# Mutating a nanobody against a Sinorhizobium PAS domain-containing protein

The target is a PAS domain-containing protein from an unclassified Sinorhizobium.

Target sequence: MAVETLPTMTDCAAPNGEPVYRSQQLRELLGYNLEELDGGGKSRLDGTLDAGVHPHDLAGAKERYAHSLATGEPYGRKHRLGRFDGEYRWVETRAAAMRDETATIVQWNVICPDIGGEVPTHAALA

Starting nanobody, numbered sequentially along the chain: QVQLQESGGGLVQAGGSLRLSCAASGNTFSTARNGWYRQAPGKEREFVAAIIWDRIPRYADSVKGRFTISRDNAKNTVYLQMNSLKPEDTAVYYCASYPGYYWGQGTQVTVSS

In silico complex, binder last:
Amino acid sequence: MAVETLPTMTDCAAPNGEPVYRSQQLRELLGYNLEELDGGGKSRLDGTLDAGVHPHDLAGAKERYAHSLATGEPYGRKHRLGRFDGEYRWVETRAAAMRDETATIVQWNVICPDIGGEVPTHAALA
Amino acid sequence: QVQLQESGGGLVQAGGSLRLSCAASGNTFSTARNGWYRQAPGKEREFVAAIIWDRIPRYADSVKGRFTISRDNAKNTVYLQMNSLKPEDTAVYYCASYPGYYWGQGTQVTVSS
Repeated sequence: MAVETLPTMTDCAAPNGEPVYRSQQLRELLGYNLEELDGGGKSRLDGTLDAGVHPHDLAGAKERYAHSLATGEPYGRKHRLGRFDGEYRWVETRAAAMRDETATIVQWNVICPDIGGEVPTHAALA
Repeated sequence: QVQLQESGGGLVQAGGSLRLSCAASGNTFSTARNGWYRQAPGKEREFVAAIIWDRIPRYADSVKGRFTISRDNAKNTVYLQMNSLKPEDTAVYYCASYPGYYWGQGTQVTVSS
């Protein structure tokens, strides 16, 4: 059974944080497949964050991801995630390292469930 | 700091075409996501089109097949080609750039029947 048949927004990432798998739900929300990021001058992770994370949340998200990648500690952060059409949704992104028998990180498992709450989908005119 | 300026709006008969431009000044446009939105009198602003990573276009269902978004990085400009215009396309059209959450002042498009 493919993960894409469940209503979940997930990534699997290499030890350096680069996504290698993205669920269908997350691909549809963001508006692109992972492979479409390749060759664009940014890593898949940076590309995903720059396009998807609300501007006011972006620096904090980047800092917290970098900390988790450097230390192996679990990541958890509520932030606004943007759809391809400009609508933002609150999500709580969580990532945890999967380790082999020597405690070496072999994969990151990432989920970003929608946690509800209203975020304006369009900038209001004054 | 990016300032965005839309241009190319105007009055056109139904079935006609217009090309909108959105030029950036101050700094280079982010290439992450650039989009067009519109607001008709008395209505909420709505999504029209976006170009992701300067190469992945996405459209609202109401404009698919009629509108085309594109980006010219050398000119730091995003375009919206609007064909087969209908009276319901009448609105002020705004461009936006992400990240940074920058918006232009808008350009009026009026489609007469």

All structures and outcomes here are computed predictions, with no laboratory measurement behind them.

## Arg33 to Lys and Ile52 to Val

If the binder is given Arg33 to Lys in CDR1 and Ile52 to Val in CDR2, it is predicted to bind the target far worse. In the starting design, the first template, Arg33 hydrogen-bonds to the target's Tyr88 and Arg83 backbone, while Ile52 packs against target Tyr32. The variant cannot be placed reliably, so neither mutation's role is clear. The template stands.

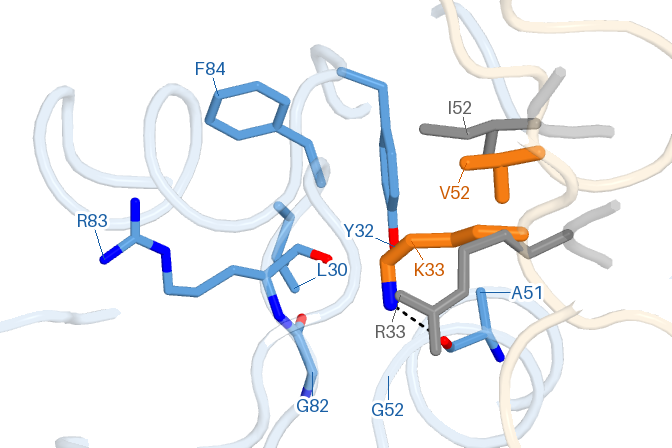
Arg33 to Lys and Ile52 to Val near target Tyr32, Arg83 and Phe84, with old side chains gray, new ones orange and target residues blue. Throughout, dashed lines are the polar contacts of just the one model drawn; some don't hold up in repeat predictions, and the text doesn't count them.

## Ile56 to Thr and Arg58 to Tyr

If Ile56 to Thr and Arg58 to Tyr are engineered into CDR2, the target is predicted to find the binder a much looser partner. Ile56 rests on the target's Tyr32 and Glu36, and Arg58 touches Phe84 and hydrogen-bonds to the Gly31 backbone. No dependable pose emerges. Losing nonpolar surface or positive charge could be responsible, and both mutations are dropped.

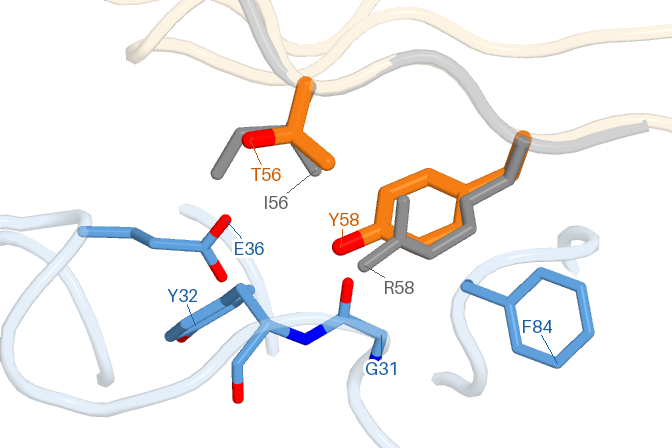
Ile56 to Thr and Arg58 to Tyr, overlaid on the template's pose, near target Gly31, Tyr32, Glu36 and Phe84.

## Ala50 to Val, Trp53 to Asn and Pro99 to Leu

Once Ala50 to Val and Trp53 to Asn enter CDR2 and Pro99 to Leu enters CDR3, the predicted interaction strengthens. Trp53 spreads over the target's Leu37, Lys42, Gly47 and Ala51, whereas the smaller Asn hydrogen-bonds to the Gly47 backbone. Pro99 touches target Pro55, but Leu reaches Gly82, Gly86 and Tyr88, plausibly a good surface for a nonpolar side chain. Binder Tyr98 takes over the Pro55 contact, and position 50 only grazes target Phe84 either way. The three mutations share the credit and form the new template.

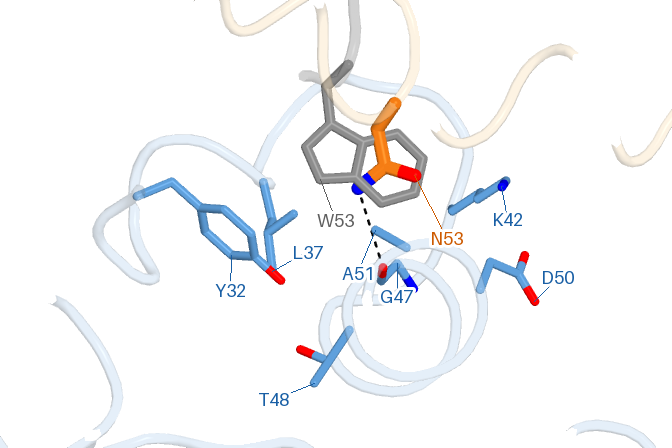
Trp53 to Asn near target Leu37, Lys42, Gly47 and Ala51.

## Arg33 to Leu, Ile52 to Trp and Arg55 to Gln

Given Arg33 to Leu in CDR1, with Ile52 to Trp and Arg55 to Gln in CDR2, the binder is expected to bind far worse. In the template, Arg33 hydrogen-bonds to the target backbone at Ala51 and Arg83, and Arg55 does so at Glu36 and Asp38. Leu has no side-chain donor, and Trp may crowd target Tyr32, but the variant's position is too uncertain to tell. The template is kept.

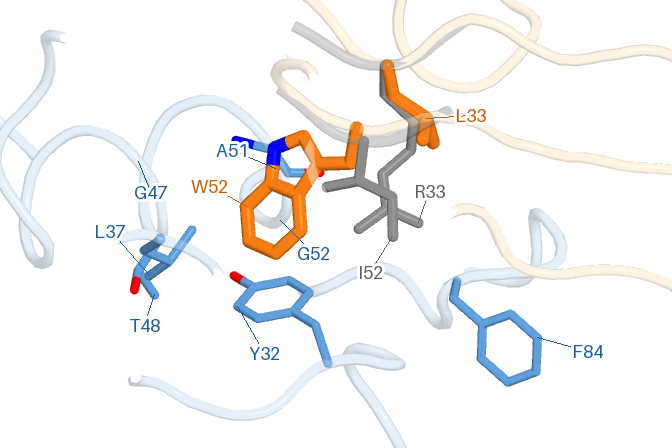
Arg33 to Leu and Ile52 to Trp, overlaid on the template's pose, near target Tyr32, Ala51 and Phe84.

## Ile52 to Leu and Ile56 to Asn

With Ile52 to Leu and Ile56 to Asn in CDR2, the target is expected to find the binder a far looser partner. Both isoleucines pack on the target's Tyr32. Leu changes the branching and Asn adds polarity, either of which might spoil that packing. No trustworthy complex is available to check, and the variant is discarded.

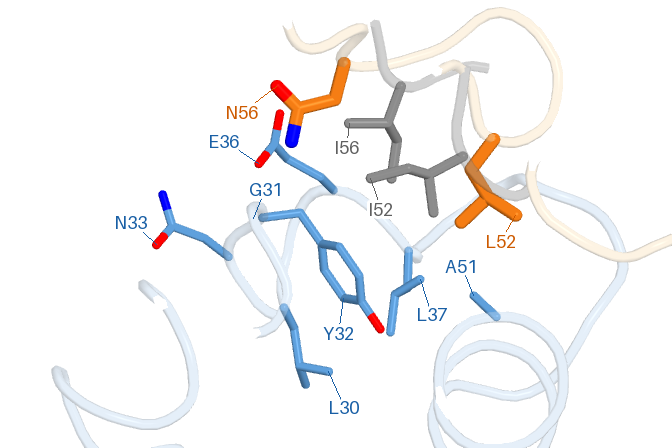
Ile52 to Leu and Ile56 to Asn, overlaid on the template's pose, near target Tyr32, Glu36 and Leu37.

## Arg33 to Asn and Tyr101 to Phe

Once Arg33 to Asn in CDR1 and Tyr101 to Phe in CDR3 are introduced, the modelled interaction strengthens. Asn33 gives up the target's Arg83 and Phe84 but keeps the hydrogen bond to the Ala51 backbone, so a short donor appears sufficient. Phe101 loses tyrosine's hydrogen bond to target His56, yet extends its packing from Pro55 and His56 to His54 and His122. Its backbone also bonds to His122. Either mutation may drive the gain, and both join the template.

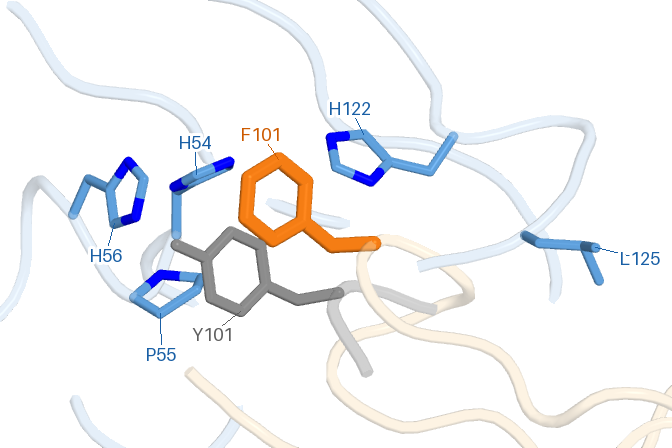
Tyr101 to Phe near target His54, Pro55, His56 and His122.

## Asn53 to Trp, Arg58 to Lys and Tyr98 to Ser

If the binder receives Asn53 to Trp and Arg58 to Lys in CDR2, plus Tyr98 to Ser in CDR3, it is predicted to bind much worse. Trp53 covers more surface but forfeits hydrogen bonds to the target's Lys42 and Gly47. Lys58 still bonds to target Gly31 but lacks arginine's salt bridge with Glu36. Ser98 trades ring packing on target Tyr88 for a backbone hydrogen bond. Any of these exchanges could be costly, and none is retained.

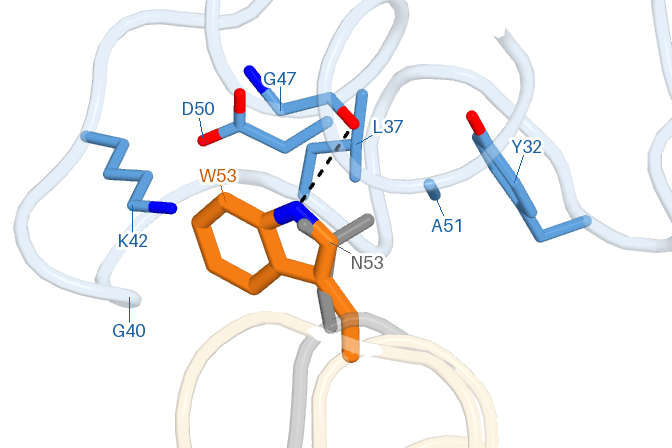
Asn53 to Trp near target Leu37, Gly40, Lys42 and Gly47.

## Ser30 to Lys and Phe101 to Leu

With Ser30 to Lys in CDR1 and Phe101 to Leu in CDR3, the target is predicted to find the binder an essentially unchanged partner. Ser30 only brushes the target's Lys42, and Lys30 makes no lasting contact. Leu101 keeps target Pro55 but loses the histidines around it. The contacts do not explain why this costs so little, though nonpolar cover of Pro55 may be enough. The template stays.

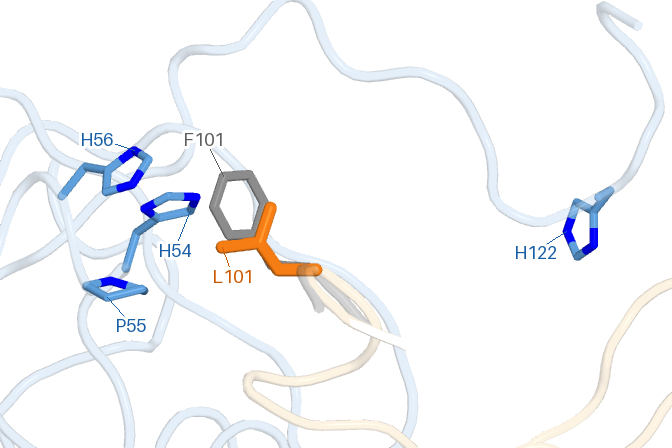
Phe101 to Leu near target His54, Pro55, His56 and His122.

## Ile52 to Met and Leu99 to Phe

Once Ile52 to Met in CDR2 and Leu99 to Phe in CDR3 are introduced, the predicted interaction weakens sharply. Met52 keeps the target's Tyr32 and adds Phe84. Phe99 retains leucine's packing on target Gly82, Phe84 and Tyr88, and its backbone bonds to His122. These added contacts leave the decline unexplained, and the variant is set aside.

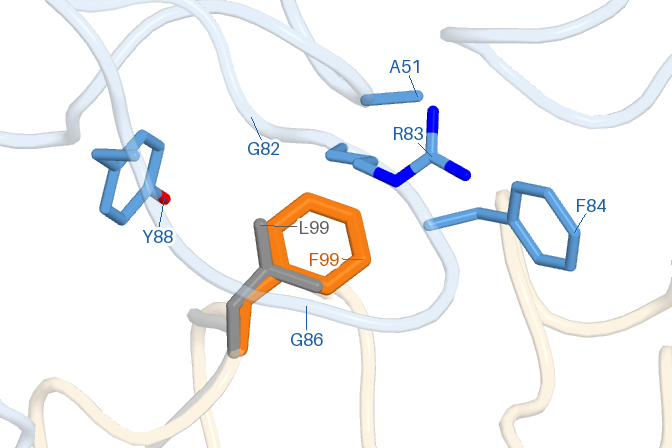
Leu99 to Phe near target Gly82, Phe84 and Tyr88.

## Val50 to Ala and Arg55 to Asn

If CDR2 is given Val50 to Ala and Arg55 to Asn, the binder is predicted to bind better. The restored Ala50 packs on the target's Phe84, which Val only skims. Arg55 hydrogen-bonds to the target backbone from Glu36 to Asp38; Asn keeps just the Glu36 bond and lies against Gly39 and Gly40. Glycines leave the backbone exposed, which may suit a compact amide. Elsewhere, binder Tyr102 gains target Pro55, and binder Asn53 loses its bond to Gly47. The pair is carried into the new template.

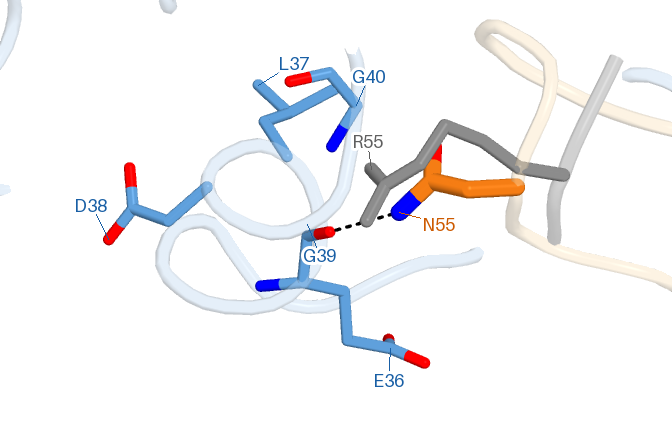
Arg55 to Asn beside the target stretch from Glu36 to Gly40.

## Asn55 to Arg and Arg58 to Lys

If Asn55 to Arg and Arg58 to Lys are engineered into CDR2, the target is expected to find the binder a looser partner. Arg55 recovers its backbone bonds to the target's Leu37 and Asp38. Lys58 preserves the salt bridge with target Glu36 but loses the Gly31 bond, and binder Ile56 slips off Tyr32. Arginine's broad guanidinium group may serve Gly31 and Glu36 together better than lysine can, although its effect is not isolated. The template is unchanged.

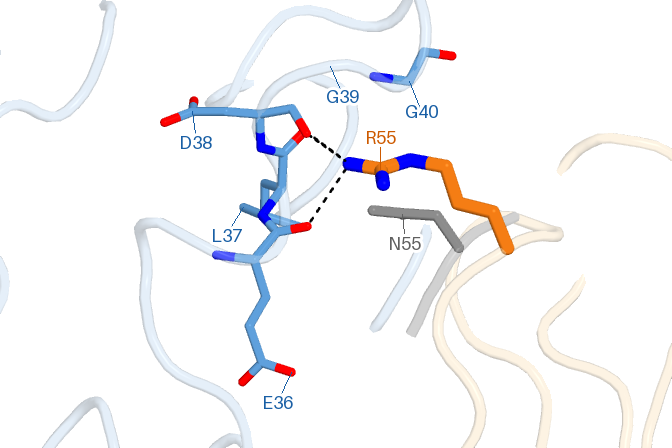
Asn55 to Arg near target Glu36, Leu37, Asp38 and Gly40.

## Thr31 to Ala and Ile56 to Thr

Once Thr31 to Ala enters CDR1 and Ile56 to Thr enters CDR2, the computed interaction weakens greatly. In the template, Thr31 touches the target's Asp50, while Ile56 packs on Tyr32, Glu36 and Leu37. The variant has no reliable pose and is dropped. Ile56 is the likelier cause, since the Thr31 contact vanished at little cost in the Lys30 and Leu101 variant.

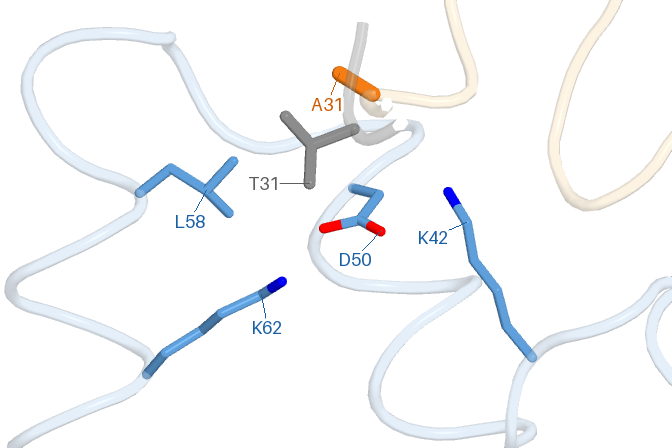
Thr31 to Ala, overlaid on the template's pose, near target Lys42 and Asp50.

## Ala50 to Met and Phe101 to Lys

Given Ala50 to Met in CDR2 and Phe101 to Lys in CDR3, the binder is expected to bind far worse. Met50 scarcely reaches the target's Phe84, and binder framework residue Phe47 loses Phe84 and Asp85. Lys101 abandons target Pro55, His122 and Ala123, only brushing His54 and His56. Bulk at 50 or charge at 101 may disturb the fit. Neither is kept.

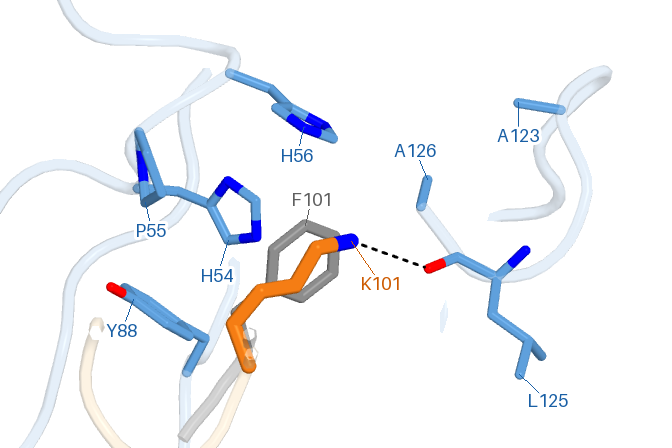
Phe101 to Lys near target His54, Pro55, His56 and Ala123.

## Asp54 to Gly, Arg58 to Tyr and Phe101 to Trp

With Asp54 to Gly and Arg58 to Tyr in CDR2, and Phe101 to Trp in CDR3, the target is predicted to find the binder a much looser partner. Asp54 has no stable target contact, though glycine could loosen its loop. Tyr58 cannot form a salt bridge with the target's Glu36, and Trp101 may be too large beside Pro55. With no credible pose, these remain guesses, and the template stands.

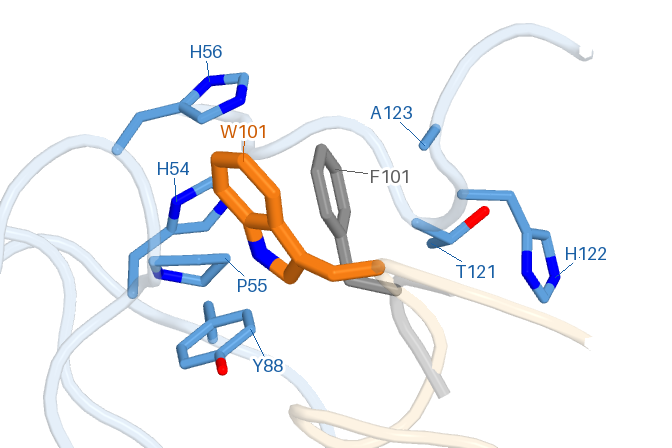
Phe101 to Trp, overlaid on the template's pose, near target His54, Pro55, His56 and His122.

## Ser30 to Thr and Leu99 to Ile

Once Ser30 to Thr in CDR1 and Leu99 to Ile in CDR3 are introduced, the predicted interaction persists nearly unaltered. The Ser30 backbone bonds to the target's Lys42, which Thr30 only grazes. Ile99 matches leucine's packing on target Gly82, Arg83, Phe84 and Tyr88, suggesting that either aliphatic shape fits. The template is retained.

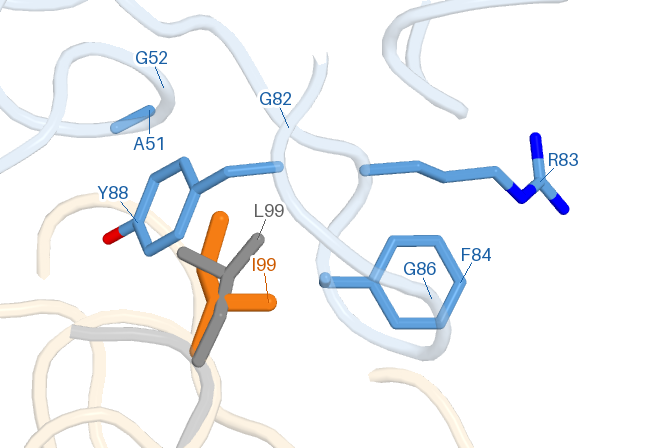
Leu99 to Ile near target Gly82, Arg83, Phe84 and Tyr88.

## Tyr98 to Ser and Leu99 to Tyr

If CDR3 is given Tyr98 to Ser and Leu99 to Tyr, the binder is predicted to bind worse. Ser98 preserves the contacts with the target's Pro55 and Tyr88. Tyr99 keeps leucine's packing and adds hydrogen bonds to the target backbone at Ala51 and Gly82. However, binder Thr31 leaves target Asp50 and binder Tyr102 leaves Pro55. Similar losses were tolerated before, so the contacts offer no clear explanation. The variant is not adopted.

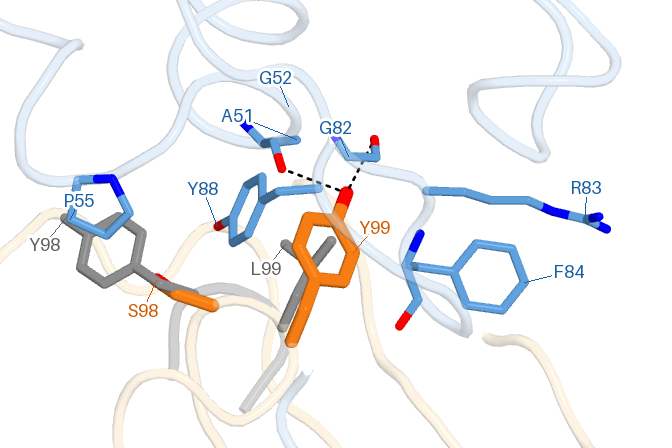
Tyr98 to Ser and Leu99 to Tyr near target Ala51, Pro55, Gly82 and Tyr88.

## The resulting design

The best design is the template made by Val50 to Ala and Arg55 to Asn. It differs from the start by Asn33, Asn53, Asn55, Leu99 and Phe101. Its interface is modelled with confidence, and it is predicted to bind far better than the starting nanobody.

Final sequence: QVQLQESGGGLVQAGGSLRLSCAASGNTFSTANNGWYRQAPGKEREFVAAIINDNIPRYADSVKGRFTISRDNAKNTVYLQMNSLKPEDTAVYYCASYLGFYWGQGTQVTVSS

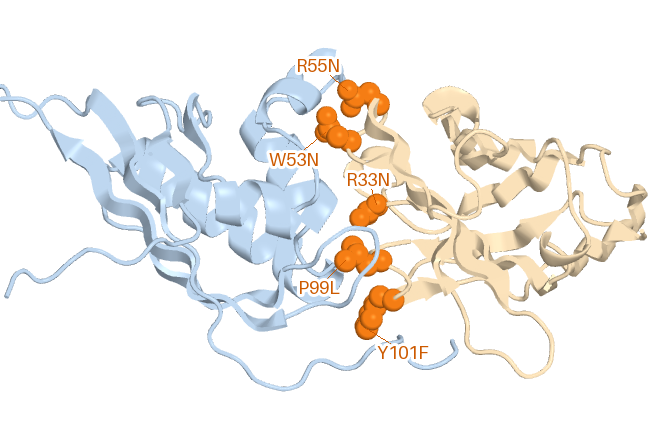
The whole final complex, with the target pale blue, the binder pale orange and side chains that differ from the start as orange spheres.

## What the predictions favor

Because mutations always came in groups, each preference is an inference.

Around the target's Gly31, Tyr32 and Glu36, the predictions favor binder Ile52 and Ile56 for packing and Arg58 for a backbone hydrogen bond and a salt bridge. Every variant altering one of these fares worse, even with a conservative replacement.

Compact asparagines are favored at binder positions 33, 53 and 55, facing target Ala51, Leu37 and the Glu36 to Gly40 stretch, respectively. The target's loop from Gly82 to Tyr88 suits Leu or Ile at binder position 99, with Phe47 and a small Ala50 against target Phe84. Target Pro55 and its nearby histidines suit Phe at binder position 101, with Leu tolerated and Tyr98 and Tyr102 alongside. Binder position 30 appears permissive.

The predictions argue against polar residues at binder position 56, Met at 50, Ser at 98, aromatic rings at 99, and Lys or Trp at 101. Extra contacts alone are a poor guide, since several variants gain them and are still predicted to bind worse.